# Nanobody mutations against an Enterococcus DUF1659 protein

The site on this DUF1659 domain-containing protein from Enterococcus poses a mixed chemical problem. Leucines and phenylalanines from its helical and strand segments lie among amides and charged side chains, so a binder has to cover nonpolar surface without stranding polar groups away from water. Here the binder is a 126-residue nanobody. All structures and binding effects are computed, not measured, and may be mistaken.

Target sequence: MKTHVSTNLAVTFLEPGKERLTKQKFNNSIENPVEADVLTFGRAFSQLLPEDVAYNSVIETKEVEYTE

Starting nanobody: QVQLQESGGGLVQPGSSLRLSCAASGFTFSKYDMHWVRQAPGKGPEWVSIISVKLRFANYATSVKGRFSISRDNPSKTLYLQMNSLRPEDSAVYYCARLADDPRRPVNIFHDPAYRGQGTQVTVSS

This is the structural model for those sequences.
């Protein structure tokens, strides 16, 4: 049996002076969010970041459990 | 015209609770993601929490997760922030905010008050 456990999003961005992306995690999204809504969310959220922080992307992570 | 009015701030001791309210008008409240942001004196703005309509989640900055709870009441057009276990570092002016409809036209909510209220002061001090 296949069971959806969670869908989480992470907005990624680069802080000044850093080599690695920083992630802001957002848990418990709906299953299979529409790409346009995810991108709109990421771009909108980037407006709340400091002006010297570079928005990069949104990562979707889906967890599914298989049981007998 | 978008209008947002925060209330419920105050001076409290560490460990106390407060509930902030944000009354909204001038837009279809139920269709918009809503945020809480805060700004301490002499510091840049800090995102605190979101409640999302289309993604159907509530989420929090790491510094407040587990202590703060965002909620909304669409019939009354009111956004809430329940703040528990308050700490001195939570002291700030708290704003509710609605993001711009068109993300291709960026809006800085701290430079354009059309997207936030006047704020409510929270001071946590012994």
């Amino acid at each position: 049996m296949k069971t959806h456990v969670s869908t989480n999003l992470a907005v990624t961005f680069l802080e000044p002076g850093k080599e690695r992306l920083t992630k802001q995690k957002f848990n418990n999204s709906i299953e299979n969010p529409v790409e346009a809504d995810v991108l709109t969310f990421g771009r909108a959220f980037s407006q709340l970041l400091p002006e010297d922080v570079a928005y990069n992307s949104v990562i979707e992570t889906k967890e599914v459990e298989y049981t007998e | 015209q978008v209008q947002l009015q925060e209330s419920g701030g105050g001076l409290v001791q560490p460990g106390s609770s407060l509930r902030l309210s944000c009354a909204a008008s001038g837009f279809t409240f139920s269709k918009y993601d809503m945020h809480w942001v805060r700004q301490a004196p002499g510091k840049g703005p800090e995102w605190v929490s979101i409640i999302s309509v289309k993604l159907r989640f509530a989420n929090y900055a790491t510094s407040v997760k587990g202590r703060f709870s965002i909620s909304r009441d669409n019939p009354s057009k009111t956004l809430y922030l329940q703040m528990n276990s308050l700490r001195p570092e939570d002291s700030a002016v708290y704003y509710c905010a609605r993001l711009a409809d068109d993300p291709r036209r960026p809006v800085n909510i701290f430079h354009d008050p059309a997207y936030r209220g006047q704020g409510t002061q929270v001071t946590v001090s012994s």

Numbering runs sequentially along each chain, not by an antibody scheme. Target residues are always labelled as such; the rest are the nanobody's, whose binding loops are CDR1, CDR2 and CDR3. Each mutant is made from the baseline, the best design so far, and its mutations are dropped unless it becomes the new baseline.

## R56Q, F57S, N59V

In CDR2, R56 touches target I30, F57 lies against target F26, N28, S29 and F41, and N59 contacts target F26 while hydrogen-bonding to the target N27 backbone. If tested, this mutant should come out far behind the baseline. No reliable pose emerges, plausibly because serine cannot fill the ring's space and valine's side chain cannot hydrogen-bond.

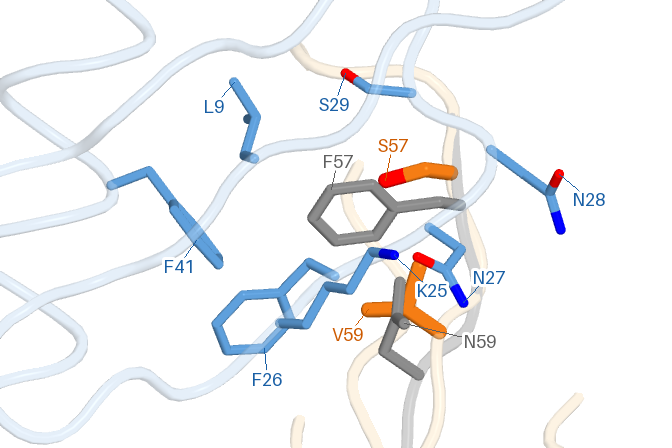
F57S and N59V near target F26, N27 and F41, with old side chains gray, new ones orange and target residues blue. Each close-up shows one of several predicted models, with close polar atoms joined by dashes; the text counts only contacts that most of the models share.

## L55Y, A58H, N59L

L55 rests on target L9 and F41, with a backbone-to-backbone hydrogen bond to target I30. A58 grazes target N27, the partner of N59. In this binder, the three mutations sharply reduce predicted binding. Placement becomes uncertain; tyrosine may be too bulky at 55, and leucine lacks the amide of N59.

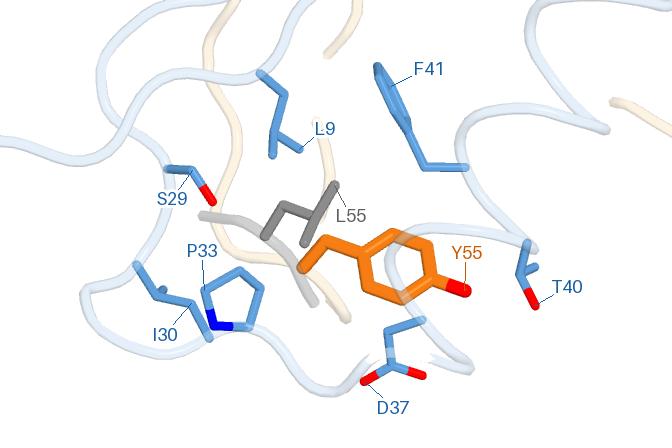
L55Y beside target L9, I30 and F41.

## H35E, L55V, P106H

H35 in CDR1 meets target L48, L55 meets target L9 and F41, and P106 in CDR3 has no regular partner. With these mutations in place, predicted binding falls. The nanobody shifts: E35 hydrogen-bonds to target Q47 and H106 to the target S46 backbone, but V55 disengages and K54 loses its salt bridge to target D37. The new bonds apparently cannot repay the loosened CDR2.

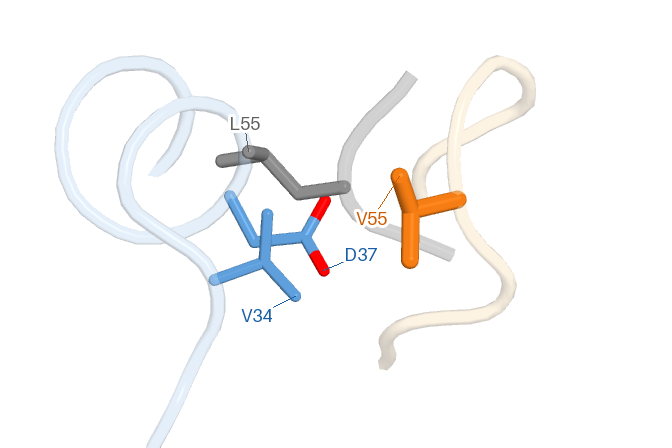
L55V near target V34 and D37, with the old binder laid onto the new pose.

## S30D, R105S, V107P

S30 in CDR1 and R105 in CDR3 make no lasting contact, while V107 brushes target Q47. The calculation estimates that these mutations leave binding about unchanged. P107 also brushes target Q47, which L99 now reaches. These positions are probably too peripheral to matter much.

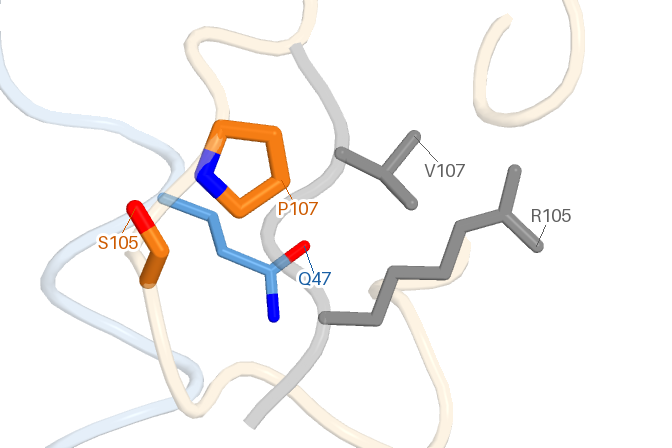
V107P and R105S with target Q47.

## L55D, A100S

L55 covers target L9 and F41, and A100 in CDR3 just reaches target Q47. With both mutations applied, binding is expected to be greatly reduced. No dependable pose is found. The likely cost is stripping water from a carboxylate to set it against nonpolar side chains.

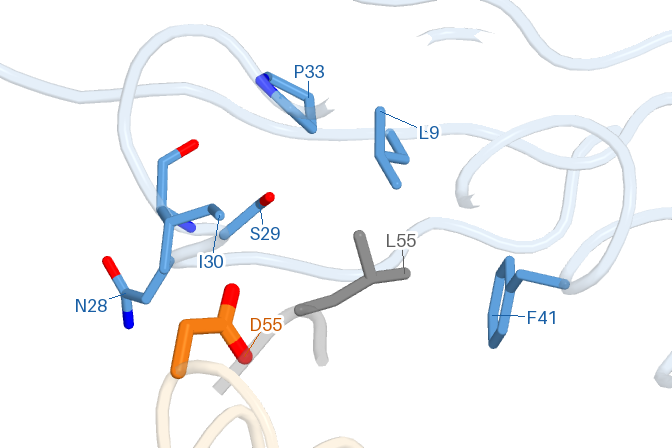
L55D overlaid on the baseline pose, near target L9, I30 and F41.

## D33Y, A58E

D33 in CDR1 skims target F41, and A58 skims target N27. When this pair is modeled, the complex is strongly destabilized. Its geometry is unresolved, and such faint original contacts do not explain the loss, though larger side chains could crowd the interface.

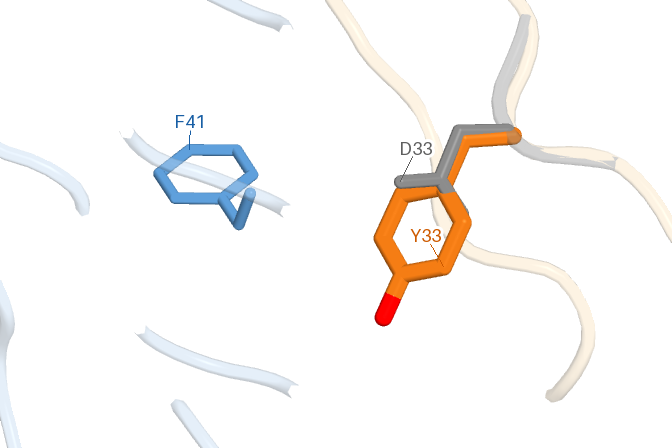
D33Y overlaid on the baseline pose, beside target F41.

## L55D, F57Y, I109L

L55 and F57 share target F41, while I109 in CDR3 leans on target L48. If tested, this mutant should trail the baseline by a wide margin. It cannot be placed with confidence. Aspartate at 55 is again a suspect, although the other two mutations may contribute.

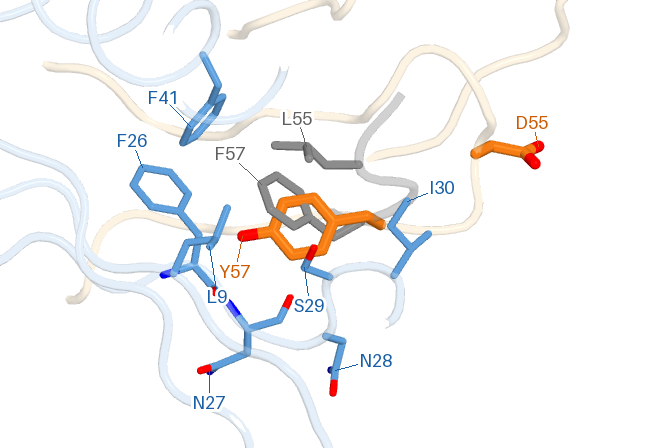
F57Y and L55D overlaid on the baseline pose, near target L9, F26 and F41.

## F57Y, P103N, R105N

F57 contacts target F26 and F41, P103 touches target R43, and R105 has no steady partner. In this binder, the mutations greatly reduce predicted binding. The pose is unsettled. Both mutants carrying F57Y fare poorly, hinting that an added hydroxyl fits badly here, but neither isolates it.

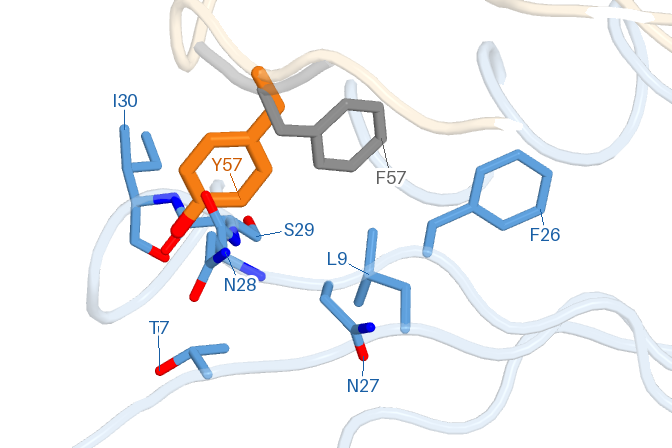
F57Y overlaid on the baseline pose, near target L9, F26 and N28.

## L55Y, P103S, I109F

L55 sits on target L9 and F41, P103 on target R43, and I109 on target L48. With these mutations in place, predicted binding falls. There is no trustworthy pose from which to read new contacts. Tyrosine may again suit the leucine's site poorly, though the drop is smaller than in the earlier L55Y mutant.

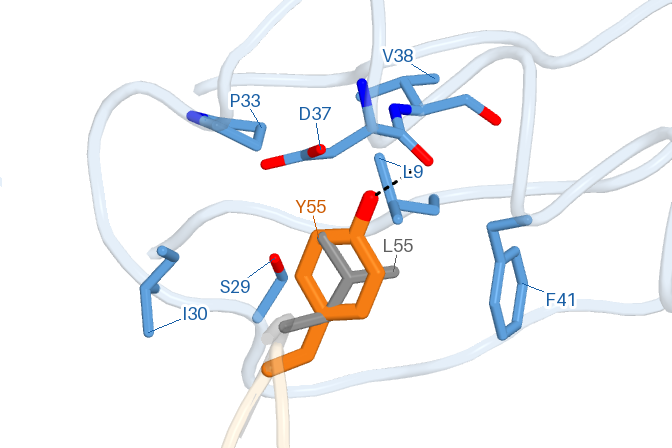
L55Y among target L9, V38 and F41.

## R56G, D102N, R104G

R56 lies against target I30, while D102 and R104 in CDR3 hold no consistent contact. The calculation estimates that these mutations boost binding, and the mutant becomes the baseline. G56 only grazes target N28 and I30, N102 grazes target R43, and the salt bridge from K54 to target D37 disappears. These contacts do not explain the gain.

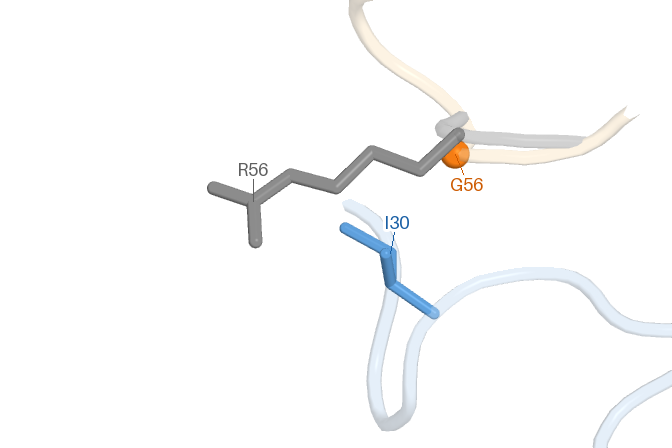
R56G beside target I30.

## G56Y, F57H

G56 lightly meets target N28 and I30, and F57 spans target F26, N28, S29 and F41. With both mutations applied, binding is expected to be much weaker. Y56 takes up target L9, F26, S29 and F41, while H57 loses contact. Tyrosine reaching in from next door seems a poor substitute for F57, even with the K54 salt bridge restored.

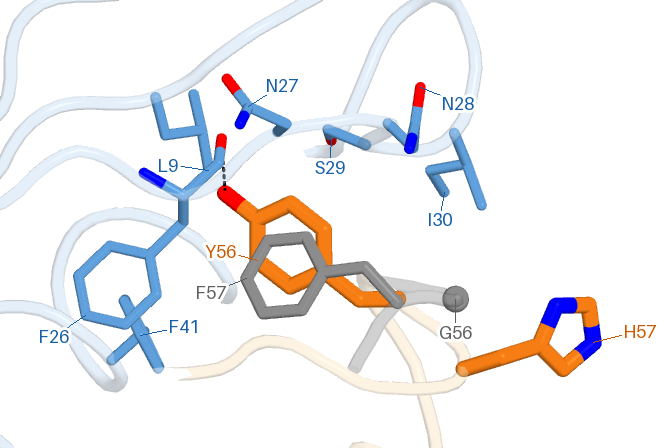
G56Y and F57H near target L9, F26, S29 and F41.

## K54Y, L99Q, A100L

K54 touches target D37, L99 covers target A44 and L48, and the A100 backbone hydrogen-bonds to target Q47. When this mutant is modeled, the complex is severely destabilized. Y54 keeps target D37, but Q99 only skims target T40 and L100 disengages. The weakened hold of CDR3 on the helix is a likely cause.

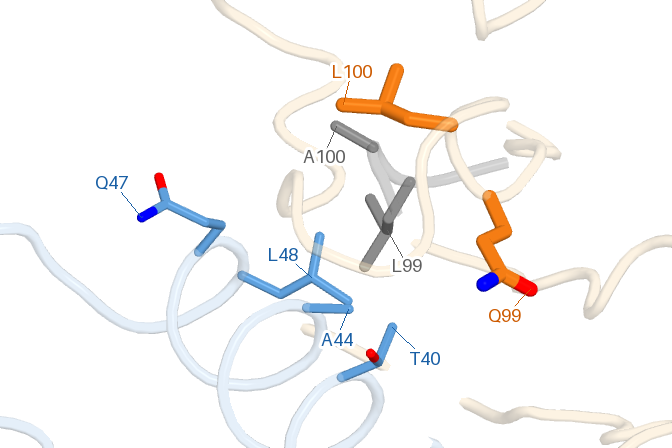
L99Q and A100L with target T40, A44, Q47 and L48.

## K54Q, L55D, F57R

K54 meets target D37, while L55 and F57 together cover target L9, F26 and F41. If tested, this mutant should land well behind the baseline. No clear binding mode remains, presumably because two charges replace the side chains covering a hydrophobic patch.

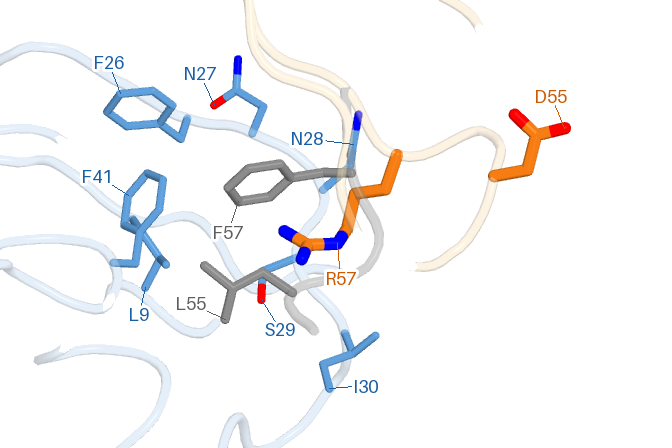
F57R and L55D overlaid on the baseline pose, near target L9, F26 and F41.

## I50R, K54R, N59I

I50 in CDR2 rests on target F26 and F41, K54 touches target D37, and N59 bonds to the target N27 backbone. In this binder, the mutations steeply reduce predicted binding. The pose is unreliable. Arginine at 50 probably forces charge against the aromatic rings, and isoleucine cannot replace the amide's hydrogen bond.

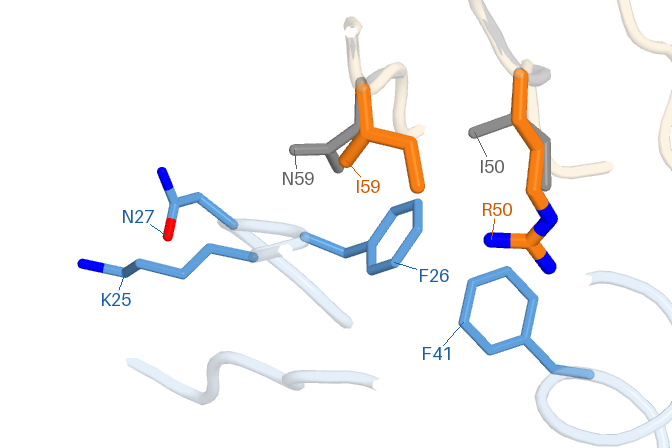
N59I and I50R overlaid on the baseline pose, near target F26, N27 and F41.

## P103Q, D112N

In CDR3, P103 now contacts target R43 and Q47, while D112 has no regular partner. With both mutations in place, predicted binding rises, making this the baseline. Neither new residue steadily touches the target. L55 adds target D37 and V38, F57 adds target L9, and A100 loses its bond to target Q47. The benefit may be indirect, with an altered CDR3 letting CDR2 seat more closely.

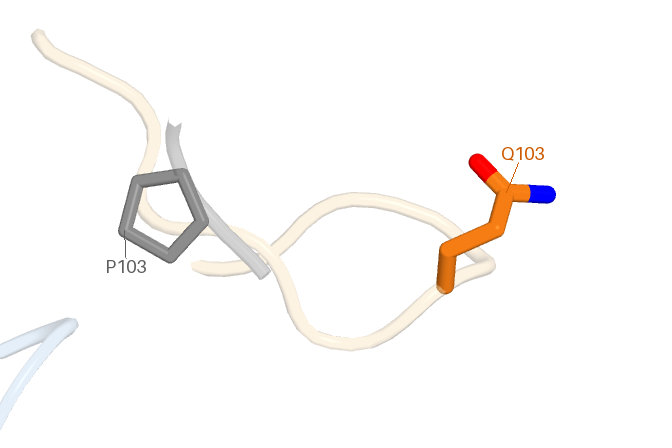
P103Q, with the old binder laid onto the new pose and no target residue near enough to draw.

## L55R, A58D, N59D

L55 contacts target L9, D37, V38 and F41, A58 brushes target N27, and N59 bonds to that residue's backbone. The calculation estimates that these mutations greatly diminish binding. No convincing pose results. Arginine likely mismatches the largely nonpolar site despite nearby target D37, and the aspartates may be costly to bury.

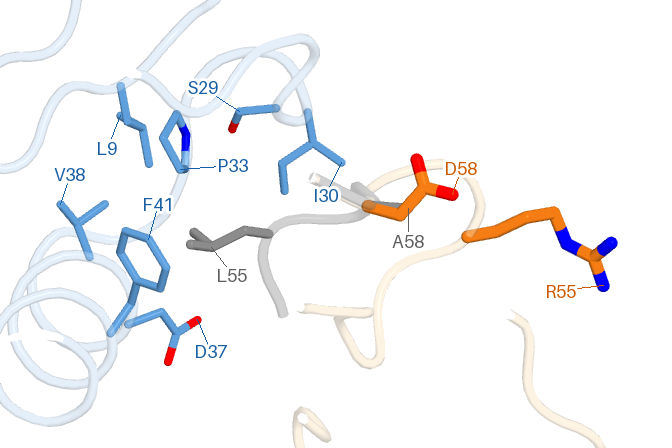
L55R and A58D overlaid on the baseline pose, with target L9, D37, V38 and F41.

## G56R, L99T, H111R

G56 grazes target N28 and I30, L99 covers target A44 and L48, and H111 in CDR3 makes no lasting contact. With these mutations applied, binding is expected to be enhanced, and the mutant becomes the baseline. R111 forms a salt bridge with target E51, R56 regains target I30, and T99 keeps target L48. K54 again pairs with target D37, H35 meets target L48 and P106 meets target A44, while L55 and F57 give up their recent additions. The salt bridges plausibly help, though no mutation is isolated.

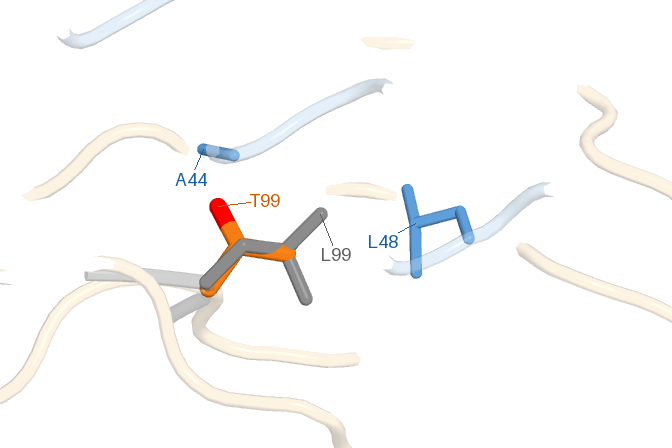
L99T beside target A44 and L48.

## K54N, L55I, G104E

K54 pairs with target D37, L55 sits on target L9 and F41, and G104 skims target T40. When this mutant is modeled, the complex is heavily destabilized. I55 keeps the backbone bond and touches more of the target, but N54 cannot form the salt bridge and E104 finds no partner. In CDR3, T99 and A100 gain helix contacts while P106 and N108 lose theirs. The lost charge pair and rearranged loop may outweigh the extra packing.

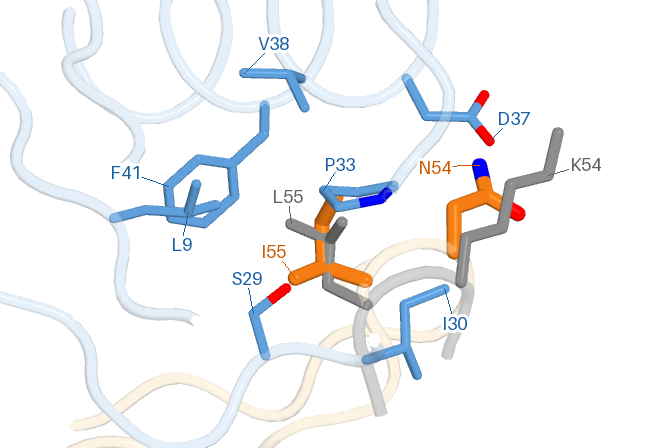
L55I and K54N near target L9, D37 and F41.

## R56V, N108H, R111H

R56 touches target I30, N108 hydrogen-bonds to target Q47, and R111 pairs with target E51. If tested, this mutant should come out behind the baseline. V56 keeps target I30, but H108 meets target Q47 without the hydrogen bond, H111 hardly reaches target E51, and F110 leaves target L48. Losing the polar interactions is the likeliest reason.

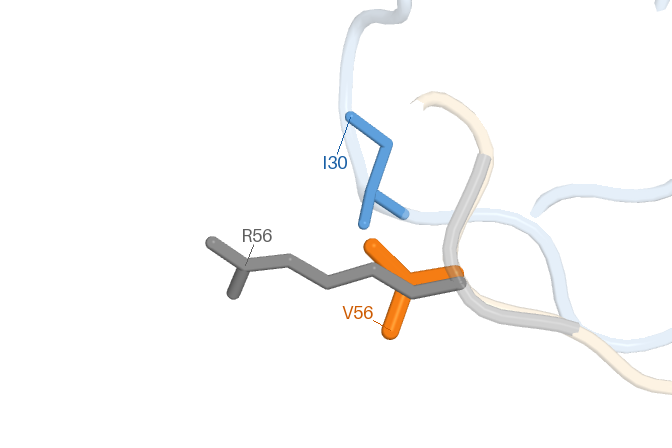
R56V beside target I30.

## L99T, D102N, P103Q, R104G, H111R and D112N together

The best design is the baseline set by the G56R, L99T, H111R mutant, and it is predicted to bind far better than the start, with a confidently modeled interface. Because position 56 returns to arginine, all six net mutations lie in CDR3.

Final nanobody: QVQLQESGGGLVQPGSSLRLSCAASGFTFSKYDMHWVRQAPGKGPEWVSIISVKLRFANYATSVKGRFSISRDNPSKTLYLQMNSLRPEDSAVYYCARTADNQGRPVNIFRNPAYRGQGTQVTVSS

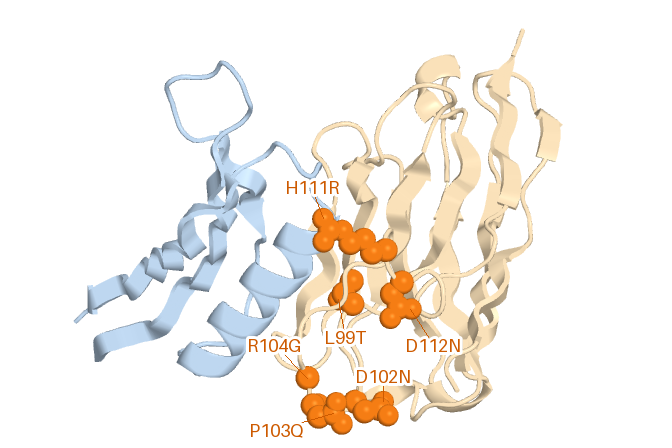
The whole final complex, with the target pale blue, the binder pale orange and side chains that differ from the start as orange spheres.

## What this target wants from a binder

The predictions favor nonpolar side chains over target L9, F26 and F41, supplied by I50, L55 and F57 with framework W47 alongside. Hydrogen bonds from the L55 backbone to target I30 and from the N59 amide to target N27 probably align this segment. Target L48 is a second hydrophobic center, surrounded by H35, V37, W47, T99, I109 and F110.

Around these patches, the predictions favor complementary polar groups: arginine at 111 for target E51, asparagine at 108 for target Q47, and lysine at 54 for target D37, although one improved mutant lacks that last salt bridge. Position 56 accepts arginine or glycine, and CDR3 positions 102 to 105 offer room for change.

They disfavor charge at 50, 55 or 57, and removal of the amide at 59. Every mutant replacing L55 or F57 is predicted to lose ground, even with relatives as close as isoleucine for L55 or tyrosine for F57. Those mutations always come with others, so individual blame is an inference, but the pattern favors keeping the hydrophobic CDR2 core intact and varying the CDR3 rim.